Mutating a nanobody against a protein-tyrosine-phosphatase from Chlorobiaceae

The target is a protein-tyrosine-phosphatase from Chlorobiaceae.

Target sequence: MCVKTTEGRCTVCIHVMFICYENICRSPMAEGIFASLLRRHGLLEYFEVSSAGTVAYQEGSTPDERAIASAVRFGVDISSFRASGLDGDDLQLCDWIFVMDHENHRDVSRLLRPEHADKLYLVMDFVDGCAGQEITDPYYGSADGFDRVARDLFMASEQILLRMFDYYPDLALQAEPFETFQRQERSGD

Starting nanobody sequence: QVQLVESGGGLVQPGGSLRLSCVDSRSTSSPLLMNWYRQAPGKERELVAALIRSGKAAYADSVKGRFTISRDNAKNTVYLQMRDLKPEDTAVYYCNLIYSLFGGDSPWGQGTQVTVSS

Every structure, contact, gain and loss described here is a computational estimate, not a laboratory measurement.

The first variant carries Thr28Ser and Ser54Asn (residues are counted straight along each chain, not by an antibody scheme). Thr28, in the nanobody's first binding loop (CDR1), has no steady contact with the target. Ser54, in the second loop (CDR2), hydrogen-bonds to the target's Asp166. Predicted affinity decreases sharply, so the starting nanobody remains the working design. Asn54 still forms the hydrogen bond to Asp166, and Ser28 is as idle as Thr28 was, so the contacts don't explain the drop.

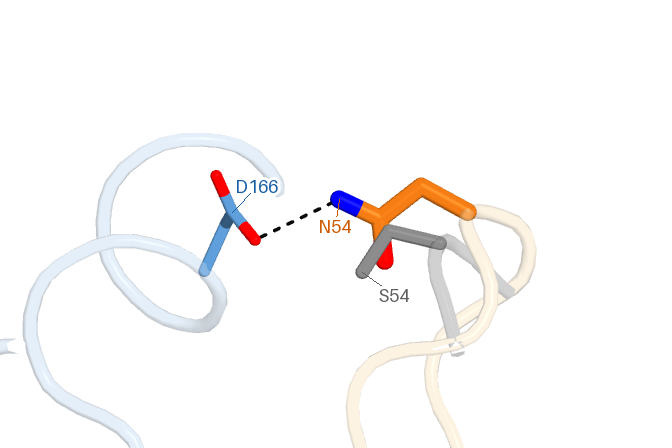
Close-up of Ser54Asn, with the old side chain in gray, the new one in orange and the target's Asp166 in blue. In every panel, a dashed line is a polar contact in that particular model; the discussion ignores those that don't recur across predictions.

Next come Lys56Gly and Phe102Gly. Lys56, in CDR2, uses its side chain to hydrogen-bond to the backbone of the target's Asp166, and it lies against Pro169. Phe102, in the third loop (CDR3), packs against the target's Leu37, Phe154, Ser157 and Glu158, while its backbone hydrogen-bonds to Arg40. The calculation strongly disfavors this pair, and the working design is unchanged. The model can't place the variant reliably on the target. Glycine has no side chain to fill either spot, which probably matters, though the pair doesn't show which loss counts more.

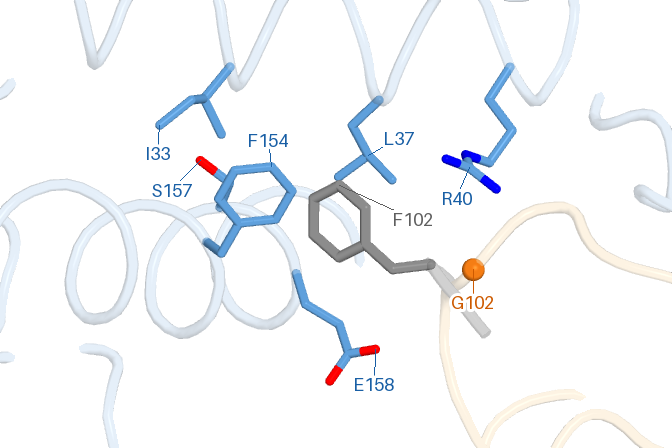
Close-up of Phe102Gly, with the variant laid onto the earlier design's pose, near the target's Leu37, Arg40, Phe154 and Glu158.

Ile52Ser and Phe102Leu are tried together on the same design. Ile52, in CDR2, sits against the target's Leu162, Phe165 and Ala172; Phe102 has the contacts just described. Computed binding goes down by a large margin, and neither mutation is kept. Ser52 swaps its nonpolar packing for a hydrogen bond to Asp166. Leu102 keeps the backbone hydrogen bond to Arg40 and still touches Phe154 and Glu158, but not Leu37 or Ser157. Elsewhere, Lys56 loses its hydrogen bond. A likely reason is that small, polar serine is a poor match for the nonpolar surface that Ile52 covered, although Phe102Leu may contribute.

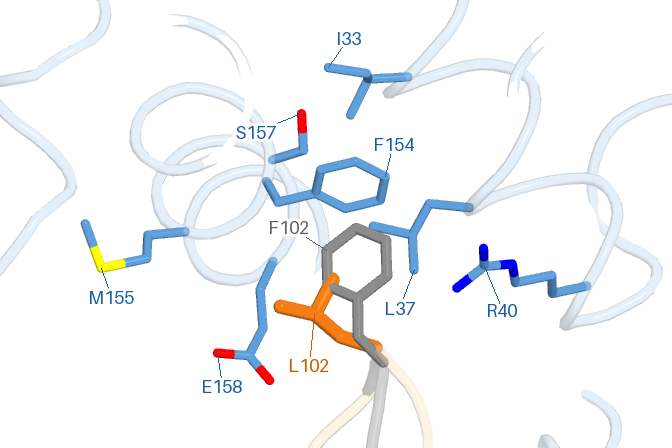
Close-up of Phe102Leu beside the target's Leu37, Arg40, Phe154, Ser157 and Glu158.

The next variant combines Ala58Gly in CDR2 with Asp105Ile in CDR3. Ala58 packs against the target's Pro169 and Leu173. Asp105 rests on Phe178, and its side chain hydrogen-bonds to the backbone of Glu179. This variant ranks far lower than the working design, which stays in place. Gly58 keeps only a faint contact with Leu173, and Ile105 moves its packing to Pro177. Isoleucine's side chain can't form a hydrogen bond, so the lost link to Glu179 may be part of the cost, but the two changes aren't separated.

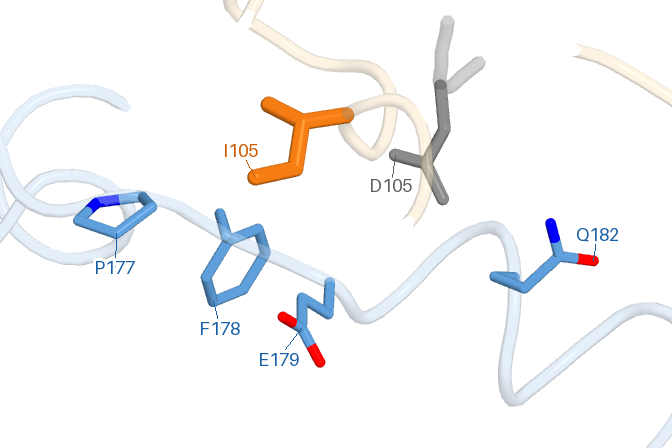
Close-up of Asp105Ile near the target's Pro177, Phe178 and Glu179.

Lys56Thr and Leu101Phe follow. Lys56 still has its hydrogen bond to the backbone of Asp166 and its packing on Pro169. Leu101, in CDR3, packs against the target's His41, Glu158 and Leu161, and its backbone hydrogen-bonds to His41 and Glu158. Predicted affinity increases, and both mutations are carried forward. Thr56 hydrogen-bonds to Asp166 and keeps touching Pro169. Phe101 retains the earlier contacts and adds Leu37, Leu162 and Phe165, while Asp105 no longer packs on Phe178. The larger aromatic ring covers more nonpolar surface, which might help, but the gain can't be assigned to either mutation.

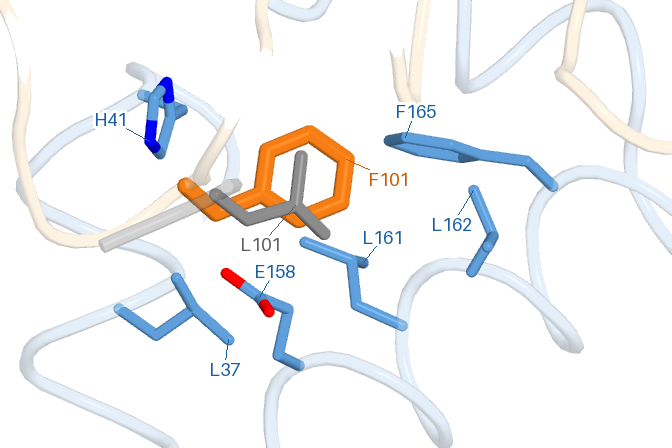
Close-up of Leu101Phe among the target's Leu37, His41, Glu158, Leu161, Leu162 and Phe165.

On this new working design, Thr56Gly is paired with Ser106Thr. Thr56 contributes the hydrogen bond to the target's Asp166 and the contact with Pro169; Ser106, in CDR3, has no steady contact. The pair is expected to reduce affinity, and it is dropped. Gly56 touches nothing steadily, and Thr106 only grazes Pro177 and Phe178. Some contacts appear elsewhere, including a backbone hydrogen bond from Gly103 to Arg40. Losing the Thr56 side chain, and with it a polar partner for Asp166, is the simplest explanation.

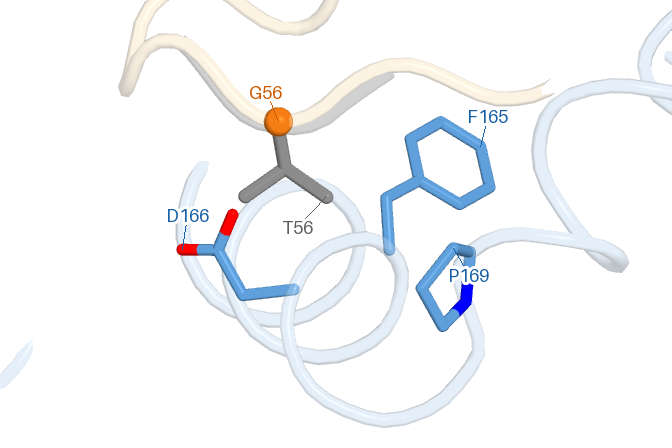
Close-up of Thr56Gly near the target's Phe165, Asp166 and Pro169.

Position 56 changes again, this time as Thr56Ile, together with Tyr59Arg. Tyr59 lies toward the end of CDR2 and only lightly touches the target's Leu173. Computed binding is essentially level with the working design, so there is no reason to replace it. Ile56 gives up the hydrogen bond but packs against both Asp166 and Pro169, and Arg59 makes the same light contact as Tyr59. Isoleucine's extra nonpolar surface may offset the missing hydrogen bond, unless Tyr59Arg is hiding a cost or a benefit.

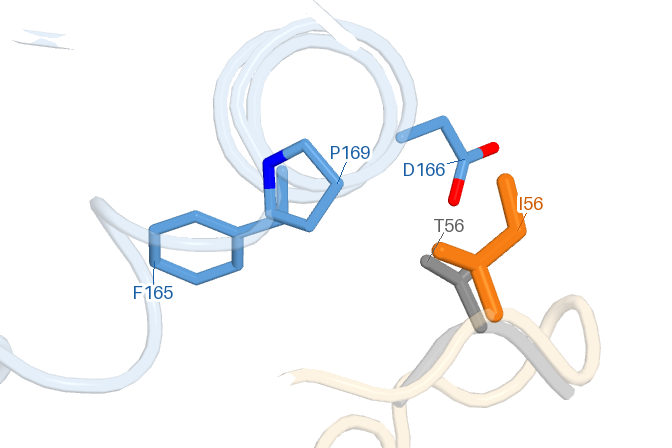
Close-up of Thr56Ile near the target's Phe165, Asp166 and Pro169.

Two neighbors in CDR3 then change at once: Phe101Arg and Phe102Leu. Phe101 packs against the target's Leu37, His41, Glu158, Leu161, Leu162 and Phe165, with backbone hydrogen bonds to His41 and Glu158. Phe102 covers Leu37, Phe154, Ser157 and Glu158. The variant falls far below the working design in the predictions and is left behind. No dependable placement on the target emerges. A charged arginine is ill suited to the largely nonpolar surroundings of position 101, which could account for much of this, though Phe102Leu changes the same region.

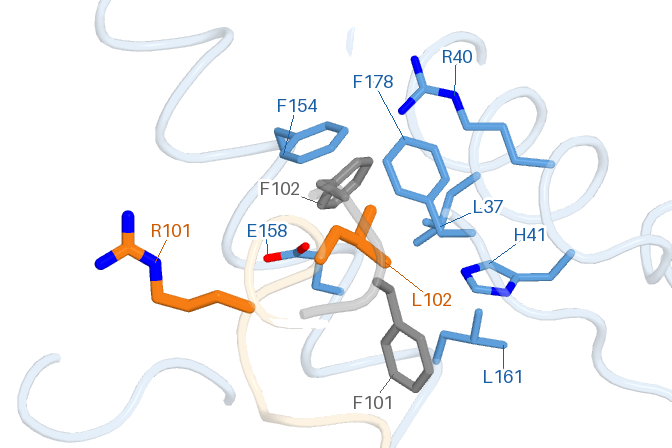
Close-up of Phe101Arg and Phe102Leu near the target's Leu37, Arg40, His41, Phe154 and Glu158.

Phe101Val comes with Gly103Met. Phe101 has the broad packing just listed, whereas Gly103, also in CDR3, makes only slight contact with the target's Arg40. The calculation disfavors the pair strongly, and the working design holds. Val101 keeps both backbone hydrogen bonds but packs only on Leu37 and Glu158. Met103 brushes Phe178 instead of Arg40. Valine is probably too small to cover the surface that phenylalanine reached, with the caveat that Gly103Met is present too.

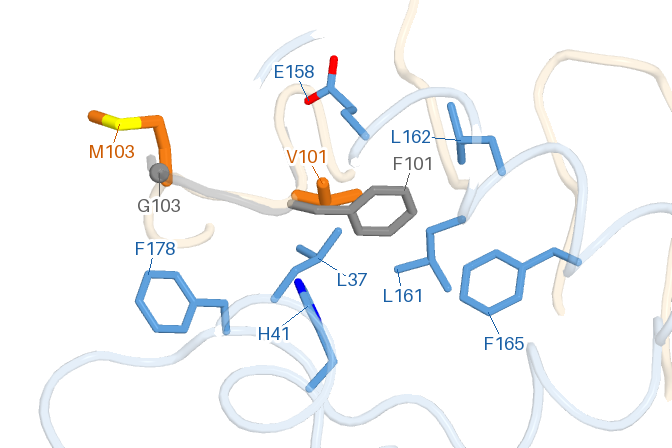
Close-up of Phe101Val and Gly103Met near the target's Leu37, Glu158, Leu161, Phe165 and Phe178.

Phe101Gly and Phe102Gly remove both neighboring aromatic side chains, and with them the packing on Leu37, Phe154, Leu161, Leu162 and Phe165 of the target. Predicted affinity plummets, and the working design is kept. The model has no trustworthy pose to offer. The likely cause is the loss of so much nonpolar surface at once, but the result says nothing about either position alone.

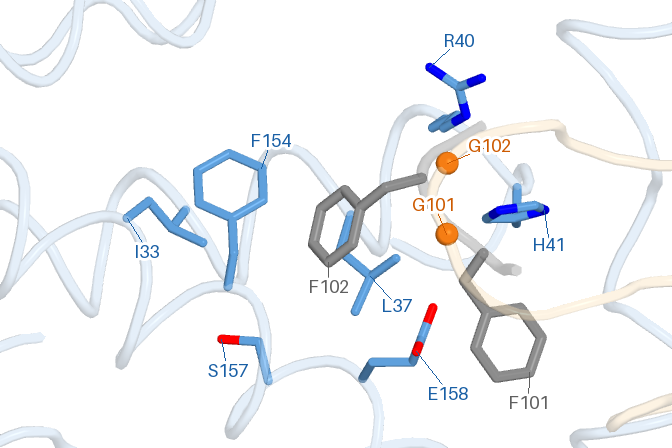
Close-up of Phe101Gly and Phe102Gly, with the variant laid onto the earlier design's pose, near the target's Leu37, Arg40, His41, Phe154 and Glu158.

The next variant has Ile52Tyr in CDR2 and Phe101Leu in CDR3. Ile52 packs against the target's Leu162, Phe165 and Ala172, and the second mutation restores the leucine of the starting nanobody. Computed binding goes down steeply, so neither is adopted. The nanobody shifts on the target. Tyr52 still touches Phe165 and Ala172, and its side chain gains a hydrogen bond to the backbone of Pro169. Leu101 keeps its backbone hydrogen bonds and packs on His41, Glu158, Leu161 and Leu162. Tyrosine's larger size may be what forces the shift, although this pair alone can't prove it.

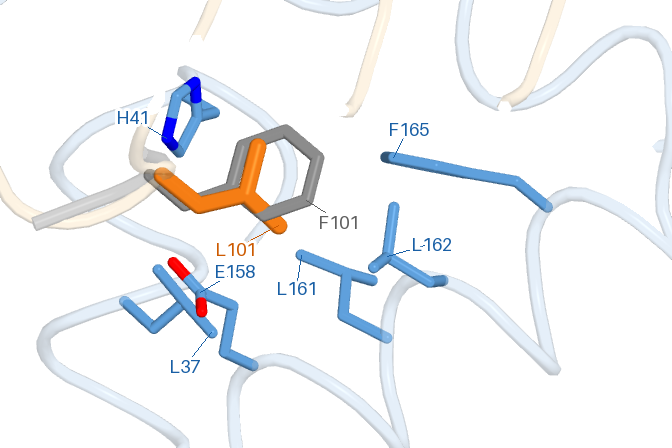
Close-up of Phe101Leu near the target's Leu37, His41, Glu158, Leu161, Leu162 and Phe165.

Phe101Tyr adds a single hydroxyl group to the ring at position 101, and Ser106Pro accompanies it. Ser106 has no steady contact with the target. This pair ranks much lower, and the working design stands. The predicted placement is too uncertain to read contacts from. The polar hydroxyl may sit badly among nonpolar neighbors, but a proline in the loop could be equally responsible.

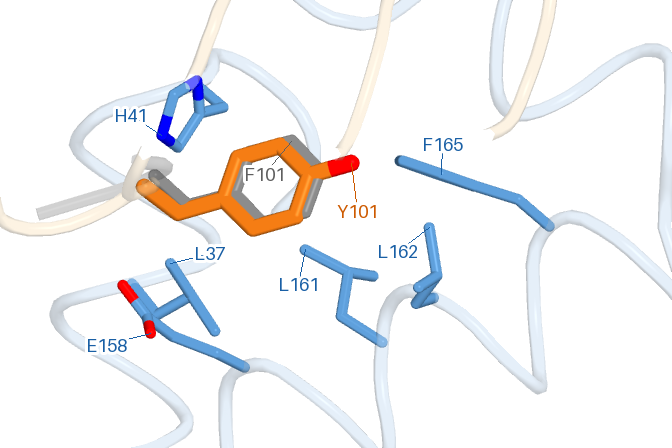
Close-up of Phe101Tyr near the target's Leu37, His41, Glu158, Leu161, Leu162 and Phe165.

Ala50Tyr and Phe101Glu are next. Ala50, at the start of CDR2, only skims the target's Ala172 and Leu173, while Phe101 is the well-buried ring described above. The pair is expected to reduce affinity severely, and it is not carried forward. Once more, the pose can't be trusted. Glu101 would bring a negative charge close to the target's own Glu158, and repulsion there is a reasonable suspicion, with the bulk added by Ala50Tyr as a second unknown.

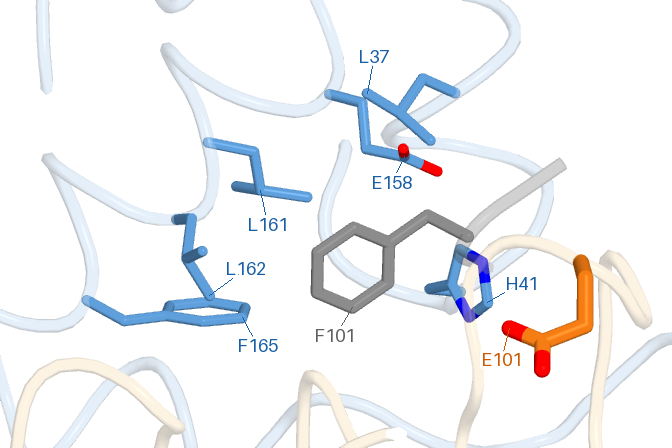
Close-up of Phe101Glu, with the variant laid onto the earlier design's pose, near the target's Leu37, His41, Glu158, Leu161 and Phe165.

Phe101Leu returns, now with Tyr59His. Tyr59 makes its light contact with the target's Leu173, and Phe101 has its wide packing. The calculation favors this variant, and it becomes the working design. Leu101 keeps the backbone hydrogen bonds to His41 and Glu158 and packs on His41, Glu158, Leu161 and Leu162, giving up Leu37 and Phe165. His59 touches Leu173 as lightly as Tyr59 did. Thr56 now also packs on Asp166, while Ile52 loses Leu162 and Ala172. On balance the contacts shrink, so they don't explain the gain.

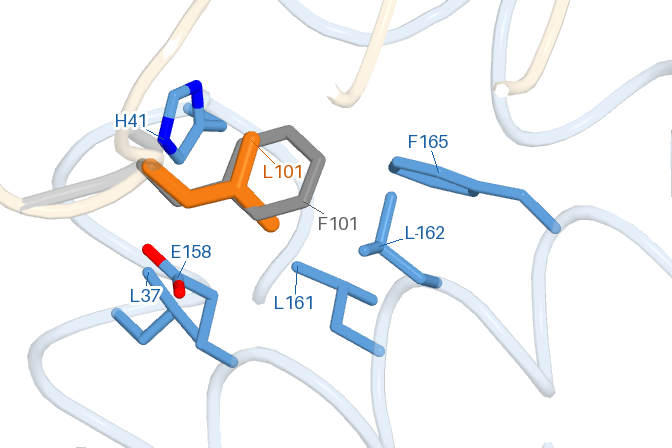
Close-up of Phe101Leu near the target's Leu37, His41, Glu158, Leu161, Leu162 and Phe165.

Ser54Gly and Thr56Leu both fall in CDR2, where Ser54 and Thr56 each hydrogen-bond to the target's Asp166 and Thr56 also packs on Asp166 and Pro169. Predicted affinity decreases dramatically, and the working design is retained. The model finds no reliable pose. Neither new side chain can hydrogen-bond, so Asp166 would lose both polar partners together, which is a plausible reason for the fall.

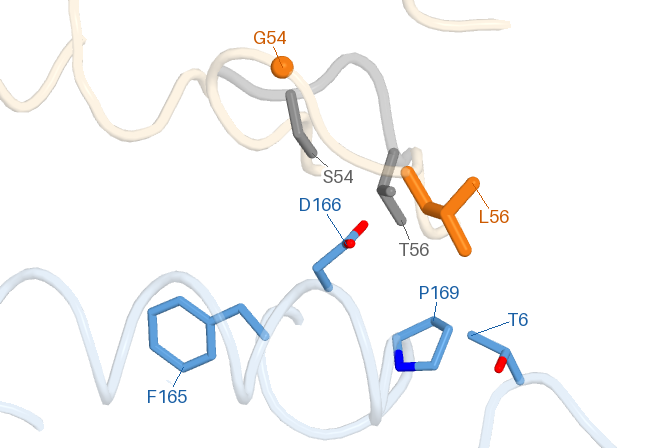
Close-up of Ser54Gly and Thr56Leu near the target's Phe165, Asp166 and Pro169.

Leu32Thr, in CDR1, is combined with Thr56Ser. Leu32 packs against the target's Glu158 and Leu162; Thr56 has the role just described. The variant ranks far lower, and both mutations are discarded. Thr32 touches only Leu162. Ser56 keeps the hydrogen bond to Asp166 but no longer reaches Pro169. Both replacements are smaller and carry less nonpolar surface, which fits the outcome without dividing the blame.

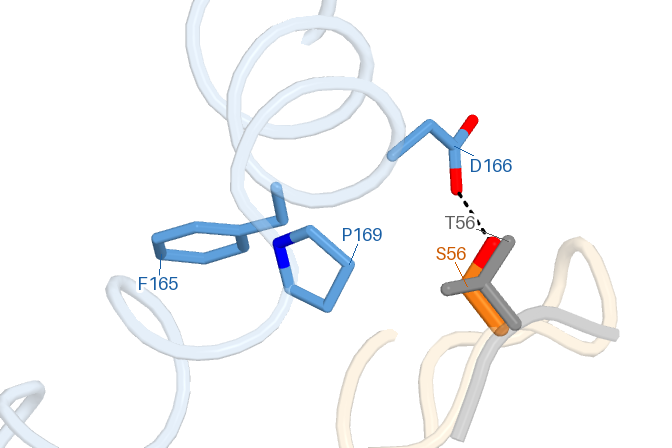
Close-up of Thr56Ser near the target's Phe165, Asp166 and Pro169.

Phe102Trp and Gly104Ser change CDR3. Phe102 packs on the target's Leu37, Phe154, Ser157 and Glu158 and has its backbone hydrogen bond to Arg40, and Gly104 only lightly touches Phe178. Computed binding goes up, and both mutations join the working design. Trp102 keeps the bond to Arg40, packs on Ile33, Ser36, Leu37 and Phe154, and adds a side-chain hydrogen bond to the backbone of Phe154. Ser104 makes light contacts with Arg40, Phe178, Glu179 and Thr180. Tryptophan's larger aromatic surface and added hydrogen bond probably help, though Gly104Ser may share the credit.

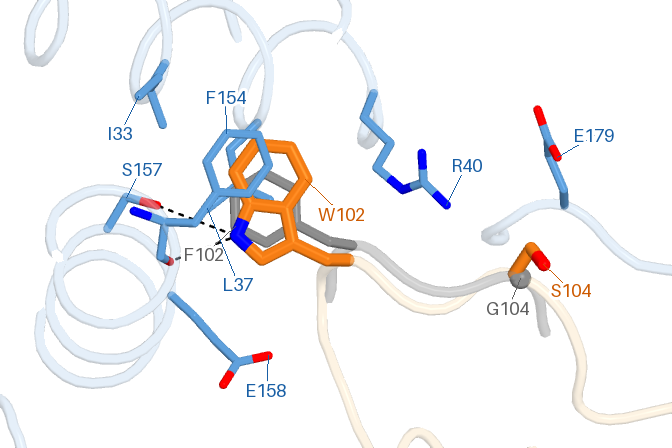
Close-up of Phe102Trp and Gly104Ser near the target's Ile33, Leu37, Arg40, Phe154 and Glu179.

Ile98Phe and Leu101Gly, also in CDR3, are tested on that design. Ile98 packs against the target's Phe178. Leu101 packs on His41, Glu158 and Leu161, with backbone hydrogen bonds to Arg40, His41 and Glu158. The pair is heavily disfavored by the calculation, and the working design is unchanged. Phe98 packs on His41 and Pro177 instead of Phe178. Gly101 keeps the backbone bonds to His41 and Glu158 but loses the one to Arg40 and all its packing, and Arg53 loses a hydrogen bond to Gln159. The missing leucine side chain is a likely contributor, with Ile98Phe as a possible second.

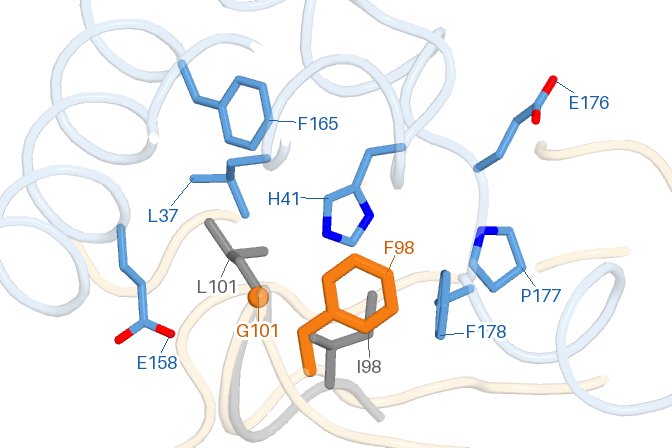
Close-up of Ile98Phe and Leu101Gly near the target's His41, Glu158, Phe165, Pro177 and Phe178.

The overall best is therefore the design with Lys56Thr, Tyr59His, Phe102Trp and Gly104Ser, and with leucine at position 101 as in the starting nanobody. Its predicted affinity is far higher than the starting nanobody's, and its modelled interface is confident.

Final nanobody sequence: QVQLVESGGGLVQPGGSLRLSCVDSRSTSSPLLMNWYRQAPGKERELVAALIRSGTAAHADSVKGRFTISRDNAKNTVYLQMRDLKPEDTAVYYCNLIYSLWGSDSPWGQGTQVTVSS

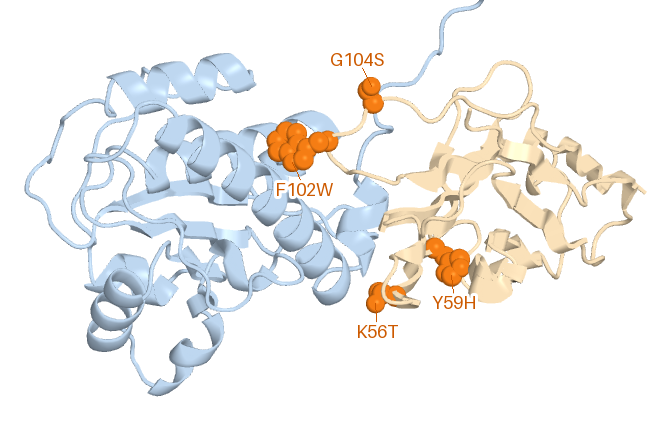
The whole final complex, with the target in pale blue, the nanobody in pale orange and the side chains that differ from the start shown as orange spheres.

What does this target want from a binder? The predictions favor a nonpolar core with a few well-placed polar contacts. At position 102, they favor a large aromatic side chain against the target's Leu37 and Phe154: tryptophan is in the best design, while leucine and glycine appear only in disfavored pairs. Position 101 suits leucine or phenylalanine near His41, Glu158 and Leu161. Valine, glycine, tyrosine, arginine and glutamate all coincide with large predicted losses there, though always beside another mutation.

Ile52 and Leu32 appear to be best left as medium-sized nonpolar residues facing Leu162. Serine or tyrosine at 52, and threonine at 32, came with steep drops, again in pairs. Ile98, against Phe178, looks similar on thinner evidence.

Around Asp166, small hydroxyl side chains serve well. Ser54 is best kept, since both asparagine and glycine coincided with large losses. Thr56 pairs a hydrogen bond with packing on Pro169; isoleucine came out level, while glycine, leucine and serine accompanied losses.

The things to avoid are stripping side chains from positions 101 and 102, putting charge at 101, and removing the polar partners of Asp166. Since every variant changed two residues, these are predicted preferences, and single mutations would be the way to sharpen them.